User: The target is peptidase S14 from Burkholderiales, possibly a single domain of it. Where does this minibinder sit on it?

Target: MIPDELLKHPTIRLHGKVDDAMLDRFMEQMAAAIDSAGPVLLELTTTGGDAEIGRRIATDVILARERLGLDLVFLGKAVVYSAGVSIMSGFPSTKRFLTRDCMLLIHERRLNKTLELKGAMRGMEALVKDTLAEIESALQMERTAFECLVAGSDVTLDELMKRIGQSDWYVSDAQALKMKLIAGIL

Starting binder: HLSEAEQLELMQAALARQRAEQAELLEEAEGLTFEEAVDRLVKQMKDFVEEAKEIAGGDEDNELFKEYANIGQQDVIEVFKVLYEIDYEKYQQ

Folding the sequences together gives this model.
């Protein structure tokens, strides 16, 4: 249950695209909150953005929780899409809340990488291997985020990967609660 | 050398053979390390692109060559993702 005082004055307030500006706001507000003795509420509204920045924010949340003992609580408001779900995954399912009407969008990361053959055959093999390594890194990051997302829930990683491999998955606040992806709806 | 229609027919045949080799690789993948499977995948792609270039008379600016080389490389990306999932599942057991 989130105390009324935190609802009035959330500790870390994030909105907009998941980008460098959001990371800067997160870092400033986290620095101000890092020595808190009580719960730290992070509220989020986002239609998505940069997957790497989303993972970086989640990493900082995980470190603050696990190494520094900070009591971090997540509150999603209105929409938490794409990279925003990766941020949410940095919190244990028992520390995640959504407002009534909040929608999640869970989907596969879209790689905007196109292979282009250029020049002699000698360079092509190296270009392909470099591209595959980049894709491997992206797949590993996505898997880590999804493992964190489903941990403690009724959704297995296999079920998640199969569902999103077919189409984008819009998850309502009620569905998220039923599947134990979150602990409550406000 | 070959007509555009003859080049297209041979390109399509070469692509079909690459896809068949990729299917065989996927069937064998559990018995391979990830590195071994990826090396085979890249080797198959290199052989395909070399064949596509030969069909185009060695002309890397040939539009059919560029089109089919790109298709073959995109196929490699999709097979790579499946190989990654197969290898990941080994570590979950």
């Amino acid at each position: 249950m989130i105390p009324d005082e935190l609802l009035k004055h959330p500790t870390i307030r994030l909105h907009g695209k998941v980008d460098d500006a959001m990371l800067d706001r997160f870092m400033e507000q986290m620095a101000a909150a890092i020595d808190s003795a009580g719960p730290v509420l992070l509220e989020l509204t986002t239609t998505g953005g940069d997957a790497e920045i989303g993972r970086r924010i989640a990493t900082d949340v995980i470190l603050a929780r696990e190494r520094l003992g900070l009591d971090l609580v997540f509150l999603g408001k209105a929409v938490v899409y794409s990279a925003g779900v990766s941020i949410m995954s940095g919190f244990p399912s028992t520390k995640r809340f959504l407002t009534r009407d909040c929608m999640l969008l869970i989907h596969e990361r879209r790689l905007n990488k196109t292979l282009e053959l250029k020049g002699a055959m000698r360079g092509m093999e190296a270009l392909v291997k470099d591209t595959l390594a980049e894709i491997e890194s992206a797949l590993q990051m996505e898997r880590t985020a999804f493992e964190c997302l489903v941990a403690g829930s009724d959704v297995t990683l296999d079920e998640l990967m199969k569902r999103i491999g077919q189409s984008d998955w819009y998850v309502s606040d009620a569905q998220a609660l039923k599947m134990k992806l979150i602990a409550g709806i406000l | 050398h070959l007509s555009e229609a003859e080049q297209l027919e041979l390109m399509q045949a070469a692509l079909a053979r690459q896809r068949a080799e990729q299917a065989e690789l996927l069937e064998e993948a559990e018995g391979l390390t990830f590195e071994e499977a990826v090396d085979r995948l890249v080797k198959q792609m290199k052989d395909f692109v070399e064949e596509a270039k030969e069909i185009a008379g060695g002309d890397e600016d040939n539009e059919l060559f560029k089109e089919y080389a790109n298709i073959g490389q995109q196929d490699v990306i999709e097979v790579f993702k499946v190989l990654y999932e197969i290898d990941y599942e080994k570590y979950q057991q």

Model: It lies along a mostly helical surface, where the target's hydrophobic Val128, Leu132, Ile135 and Leu139 mix with charged Lys129, Glu136 and Arg143, beside a loop carrying Leu115 and Leu117. The binder uses its second and third helices. Every structure and binding outcome here comes from computation, not experiment.

Each step modifies the incumbent, the best design so far, and only improvements carry forward. Residues numbered above 100 are always the target's.

User: After F34L, Q73F and Y84S, does the binder attach better than before?

Model: Yes, it is predicted to attach better, and this becomes the incumbent. In helix 3, Gln73 lies against target Leu115 and Leu117, whereas Phe73 spans Lys113, Thr114, Leu115, Val128 and Thr131, plausibly filling a gap between loop and helix. Ser84 trades tyrosine's packing for a hydrogen bond to Arg143, and position 34 still only grazes Glu136. No single change can take the credit.

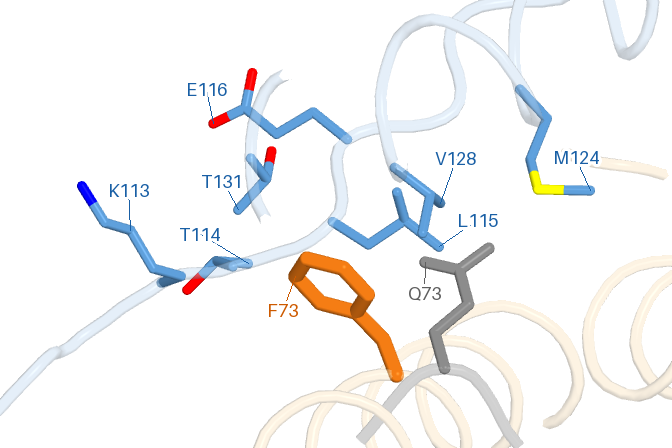
Q73F near target Leu115, Val128 and Thr131, with the old side chain gray, the new one orange and target residues blue. In every panel, a dashed line is a polar contact in that particular model; the description keeps to bonds found in a majority of the models.

User: Can Q74F be regarded as beneficial for engaging the target?

Model: No, it is predicted to be inconsequential. Gln74 in helix 3 hydrogen-bonds to the backbone of target Lys113, while phenylalanine merely brushes Lys113 and Thr114. Gln74 stays.

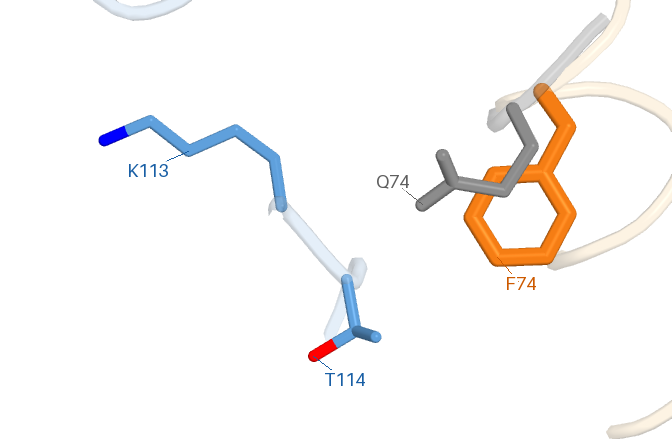
Q74F beside target Lys113 and Thr114.

User: Does I77Q leave binding unchanged?

Model: No, predicted binding goes up, and Gln77 joins the incumbent. It keeps isoleucine's contacts with target Lys113 and Ile135, adds Asn112 and Thr131, and hydrogen-bonds to the Lys113 backbone. Its helix 3 neighbours Gln74, Glu78 and Lys81 gain hydrogen bonds to Asn112. An amide seems to suit this polar loop edge, although the binder loses Met45's packing on Val128 and Glu60's bond to Gly119.

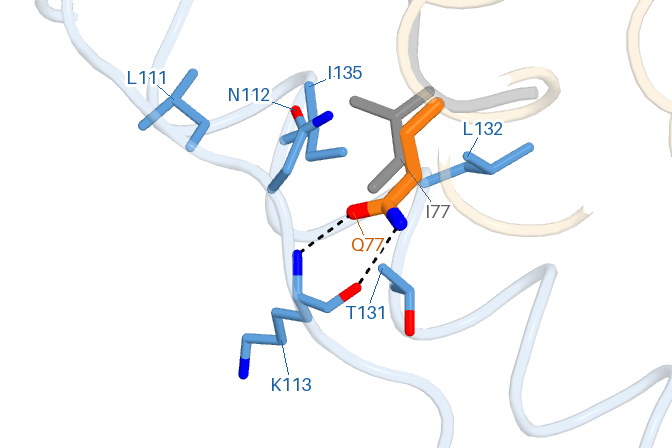
I77Q among target Asn112, Lys113, Thr131 and Ile135.

User: What would you expect from M45F?

Model: Expect weaker binding, likely. Met45 in helix 2 scarcely reaches target Leu115, Met124 and Val128, and phenylalanine rests against them. However, Gln77 loses Thr131, and Ser84 and Tyr88 lose hydrogen bonds to Arg143 and Glu147. The added bulk may shift helix 3 out of place.

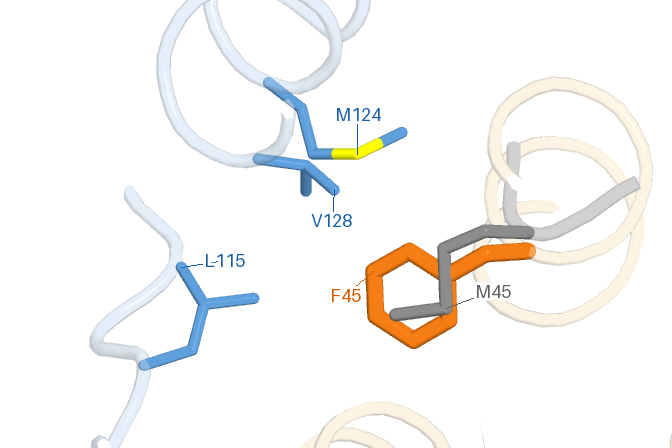
M45F facing target Leu115, Met124 and Val128.

User: Does the binder attach better after L34M, E78D and Y88L?

Model: No, it is modelled to attach less well. Tyr88, late in helix 3, lies against target Arg143 and Leu157 and hydrogen-bonds to Glu147, while leucine makes no lasting contact. The shorter Asp78 loses the bond to Asn112, Met34 loses a marginal contact with Glu136, and Ser84 releases Arg143. Several losses could contribute.

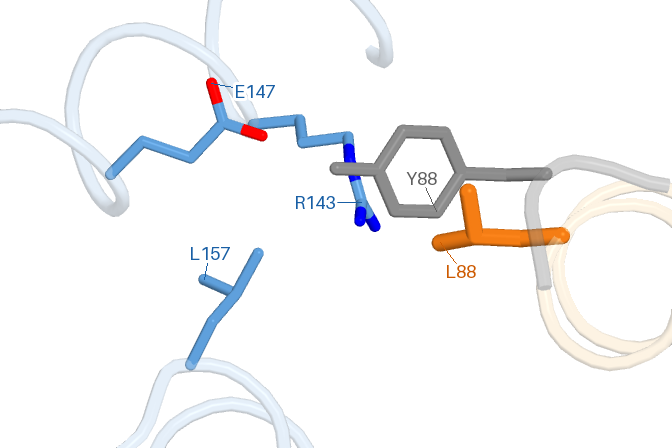
Y88L near target Arg143, Glu147 and Leu157.

User: Are L41P, Q77I and Y88L beneficial together?

Model: No, they are predicted to be highly detrimental, and the binder cannot be placed reliably. Leu41 only skims target Leu132, but proline could disrupt helix 2. The other changes remove the groups that bond to Lys113 and Glu147. Their separate effects are unknown.

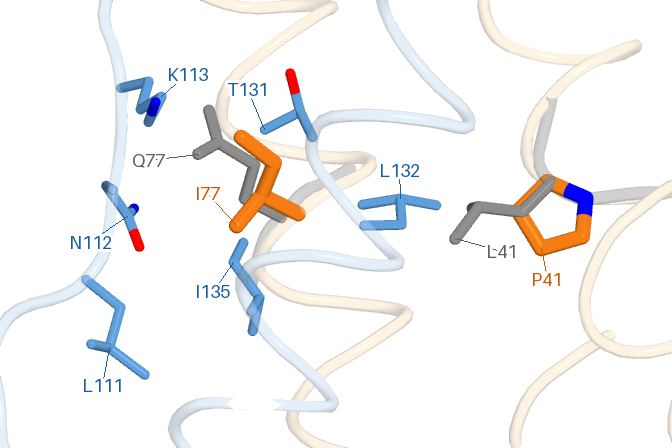
Q77I and L41P, overlaid on the earlier pose, near target Asn112, Lys113, Leu132 and Ile135.

User: Does E60L leave binding unchanged?

Model: Yes, essentially unchanged in the prediction. Glu60, in a binder loop, touches target Met121, and leucine also reaches Gly119 and Ala120. Extra contact at this edge apparently adds little, so Glu60 stays.

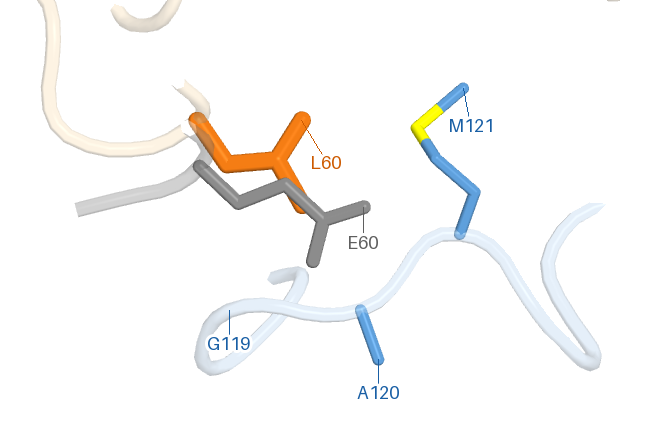
E60L beside target Gly119, Ala120 and Met121.

User: What would you expect if Y88E were applied?

Model: Expect weaker binding, likely. Glutamate hardly reaches target Arg143 and loses tyrosine's contacts with Leu157 and Glu147, while Ser84 loses its bonds to Glu136 and Arg143. A negative charge seems a poor substitute for the ring, especially near Glu147.

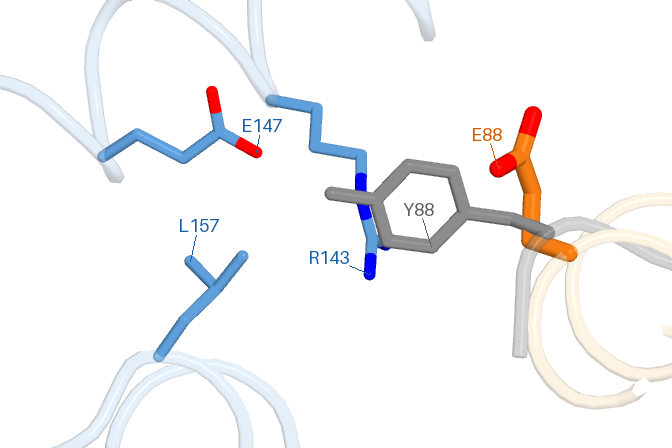
Y88E with target Arg143, Glu147 and Leu157.

User: After N70D, does the binder attach better?

Model: No, it is predicted to attach far less well. Asn70 in helix 3 sits against target Leu115 and hydrogen-bonds to its backbone, whereas Asp70 has no stable contact in this model. Met45 regains Val128, without compensating. Losing the anchor on the loop may explain the drop.

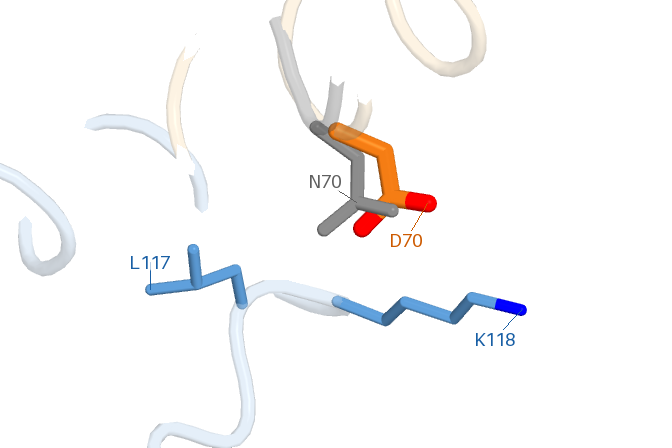
N70D, with the old binder overlaid on the new pose, near target Leu117 and Lys118.

User: Can N70F be regarded as beneficial?

Model: No, it is computed to be severely detrimental, with no dependable bound arrangement. Phenylalanine's side chain cannot replace asparagine's hydrogen bond to target Leu115, and it may also crowd the loop.

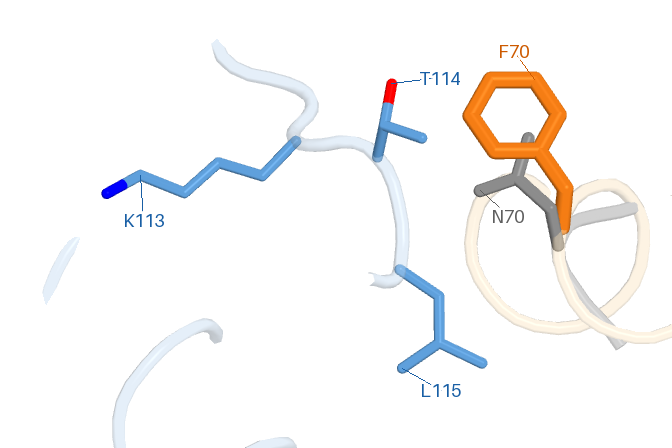
N70F, overlaid on the earlier pose, beside target Lys113, Thr114 and Leu115.

User: Does Y88W leave binding unchanged?

Model: Yes, predicted binding is about the same, so Tyr88 stays. Tryptophan keeps the packing against target Arg143 and Leu157 without the hydrogen bond to Glu147, suggesting that a broad aromatic face matters more than that bond.

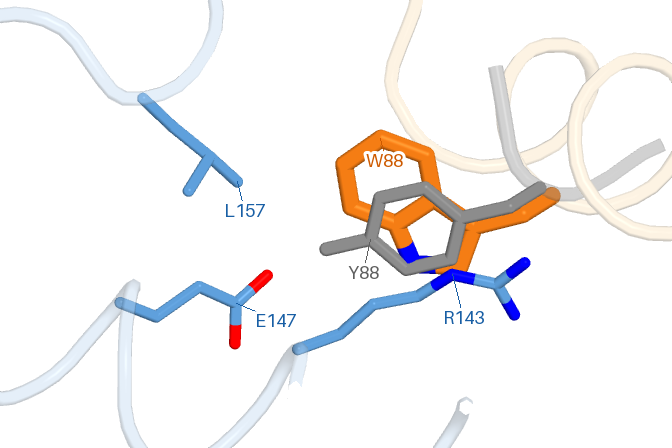
Y88W against target Arg143, Glu147 and Leu157.

User: What would you expect from E89R?

Model: Expect stronger binding, probably. Glu89 in helix 3 places a negative charge near target Asp158, and arginine turns that likely repulsion into a salt bridge. Arg89 enters the incumbent.

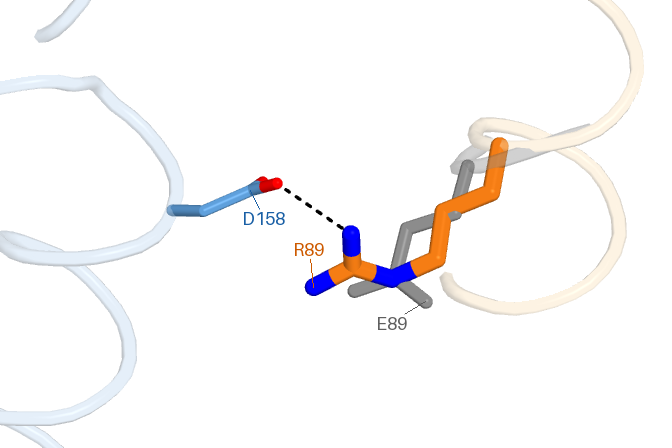
E89R opposite target Asp158.

User: Does the binder attach better after E50R, F73H and V76L?

Model: No, it is predicted to attach far less well, with no trustworthy placement. In the incumbent, Glu50 meets target Met121, Phe73 lies between loop and helix, and Val76 touches Leu132. The smaller, more polar histidine may fill Phe73's space poorly, but this step does not isolate it.

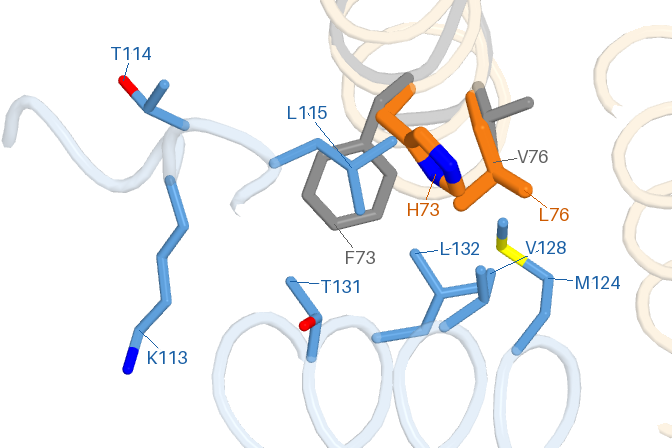
F73H and V76L, overlaid on the earlier pose, near target Leu115, Val128, Thr131 and Leu132.

User: Can D61E, N70D and E85Q be regarded as beneficial?

Model: No, together they are predicted to be inconsequential, and the incumbent stands. Loop position 61 has no persistent contact either way. Gln85 replaces a salt bridge to target Arg143 with a hydrogen bond and removes a negative charge near Asp158. Asp70 here keeps the bond to the Leu115 backbone, so that contact may matter more than the residue making it. The contacts do not explain why aspartate holds on here but not alone.

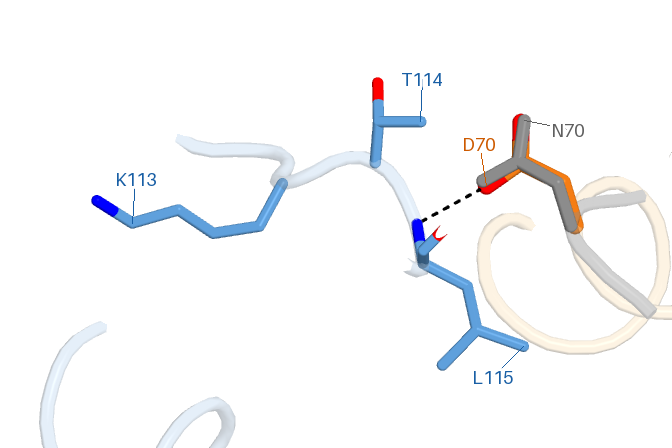
N70D beside target Lys113, Thr114 and Leu115.

User: Do V42T, Y88Q and R89F leave binding unchanged?

Model: No, predicted binding goes down. Thr42 in helix 2 keeps valine's contacts with target Glu125 and Lys129 and adds Val128. But Gln88 retains only Arg143, Phe89 gives up the Asp158 salt bridge, and Ser84 loses its hydrogen bonds. These losses plausibly outweigh new helix 2 packing against Leu132 and Glu136.

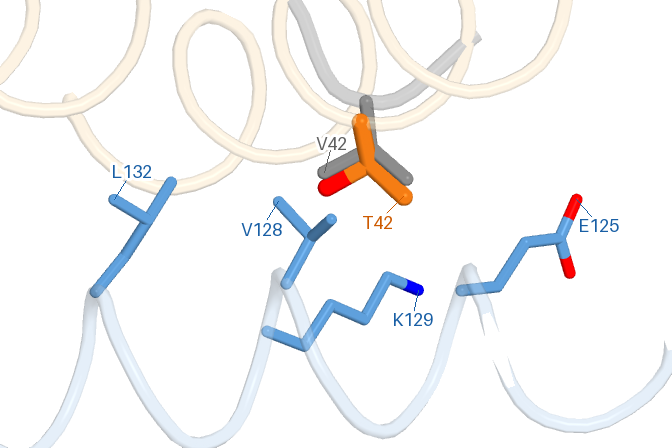
V42T near target Glu125, Val128, Lys129 and Leu132.

User: What would you expect if S84R were applied?

Model: Expect much weaker binding. Ser84 hydrogen-bonds to target Glu136 and Arg143. Arginine forms a salt bridge with Glu136 and touches Leu139, but the Arg143 bond disappears, Gln77 loses Thr131, and Glu60 loses Ala120. A long, positive side chain near Arg143 may unsettle the fit despite the new bridge.

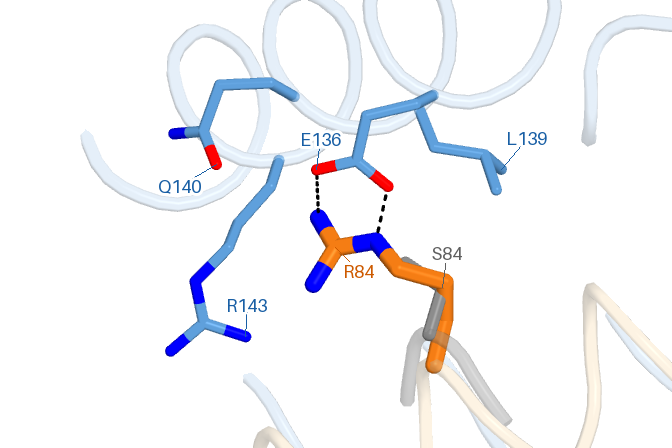
S84R among target Glu136, Leu139, Gln140 and Arg143.

User: After V49M, V76L and F80I, does the binder attach better?

Model: No, it is modelled to attach far less well. Met49 in helix 2 keeps target Met121 but loses Met124. In helix 3, position 76 moves from Leu132 to Val128, and position 80 exchanges Glu136 for Thr131. Despite new contacts elsewhere, Asp39's salt bridge with Lys129 and Asn70's bond to Leu115 vanish. All the replacements are hydrophobic, so altered shape is the likely problem.

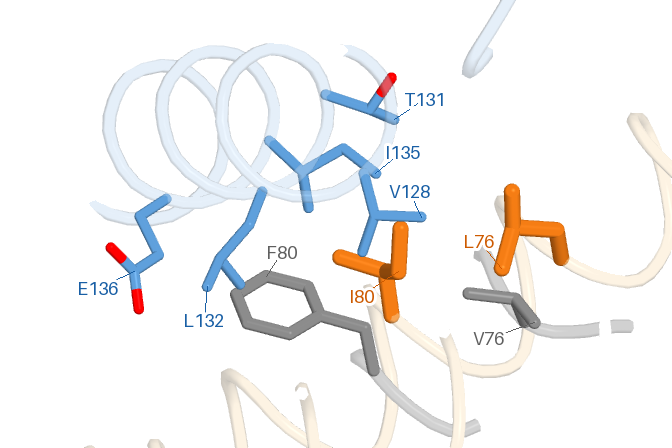
F80I and V76L facing target Val128, Thr131, Leu132, Ile135 and Glu136.

User: Is Y88V beneficial for engaging the target?

Model: No, it is predicted to be detrimental. Valine still touches target Arg143 but loses Leu157 and Glu147. Like the other nonaromatic replacements, it seems unable to cover this patch.

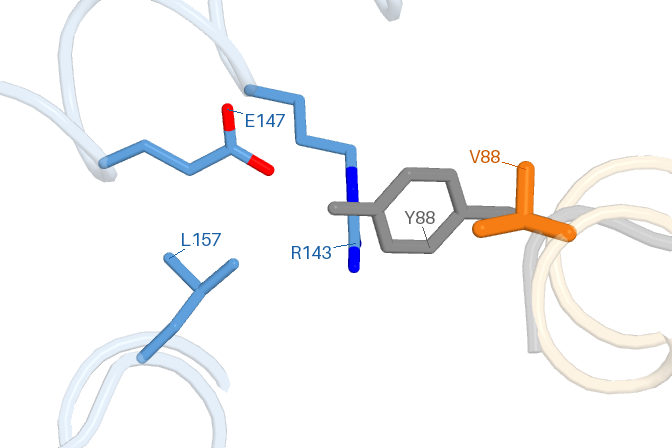
Y88V near target Arg143, Glu147 and Leu157.

User: Which design comes out best, and what does this target want?

Model: The best carries F34L, Q73F, I77Q, Y84S and E89R. It is predicted to bind far better than the start, with a confidently modelled interface.

Final binder: HLSEAEQLELMQAALARQRAEQAELLEEAEGLTLEEAVDRLVKQMKDFVEEAKEIAGGDEDNELFKEYANIGFQDVQEVFKVLSEIDYRKYQQ

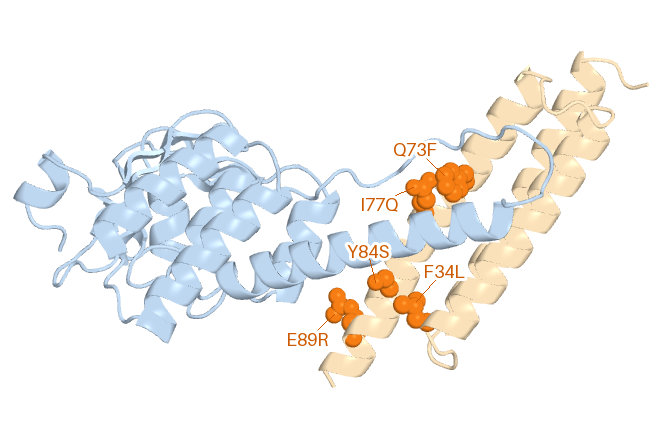
The final complex, with the target pale blue, the binder pale orange and side chains that differ from the start as orange spheres.

The predictions favor a binder whose helix 3 carries most of the interface. Toward the target's loop, they favor hydrogen bonding: Asn70 to the Leu115 backbone, Gln77 to the Lys113 backbone, and polar neighbours around Asn112. In the middle, hydrophobic Phe73, Val76 and Phe80 cover Val128, Leu132 and Ile135, though none is varied alone. Farther along, they favor small, polar Ser84, an aromatic ring at 88 and a positive charge at 89 facing Asp158. Helix 2 adds packing from Val42 and Val49, and salt bridges from Asp39 to Lys129 and Lys46 to Glu125.

They disfavor phenylalanine at 45 or 70, arginine at 84, nonaromatic residues at 88 and changes that release the Leu115 backbone. Combined changes also suggest avoiding proline in helix 2 and reshaping several central hydrophobic side chains at once.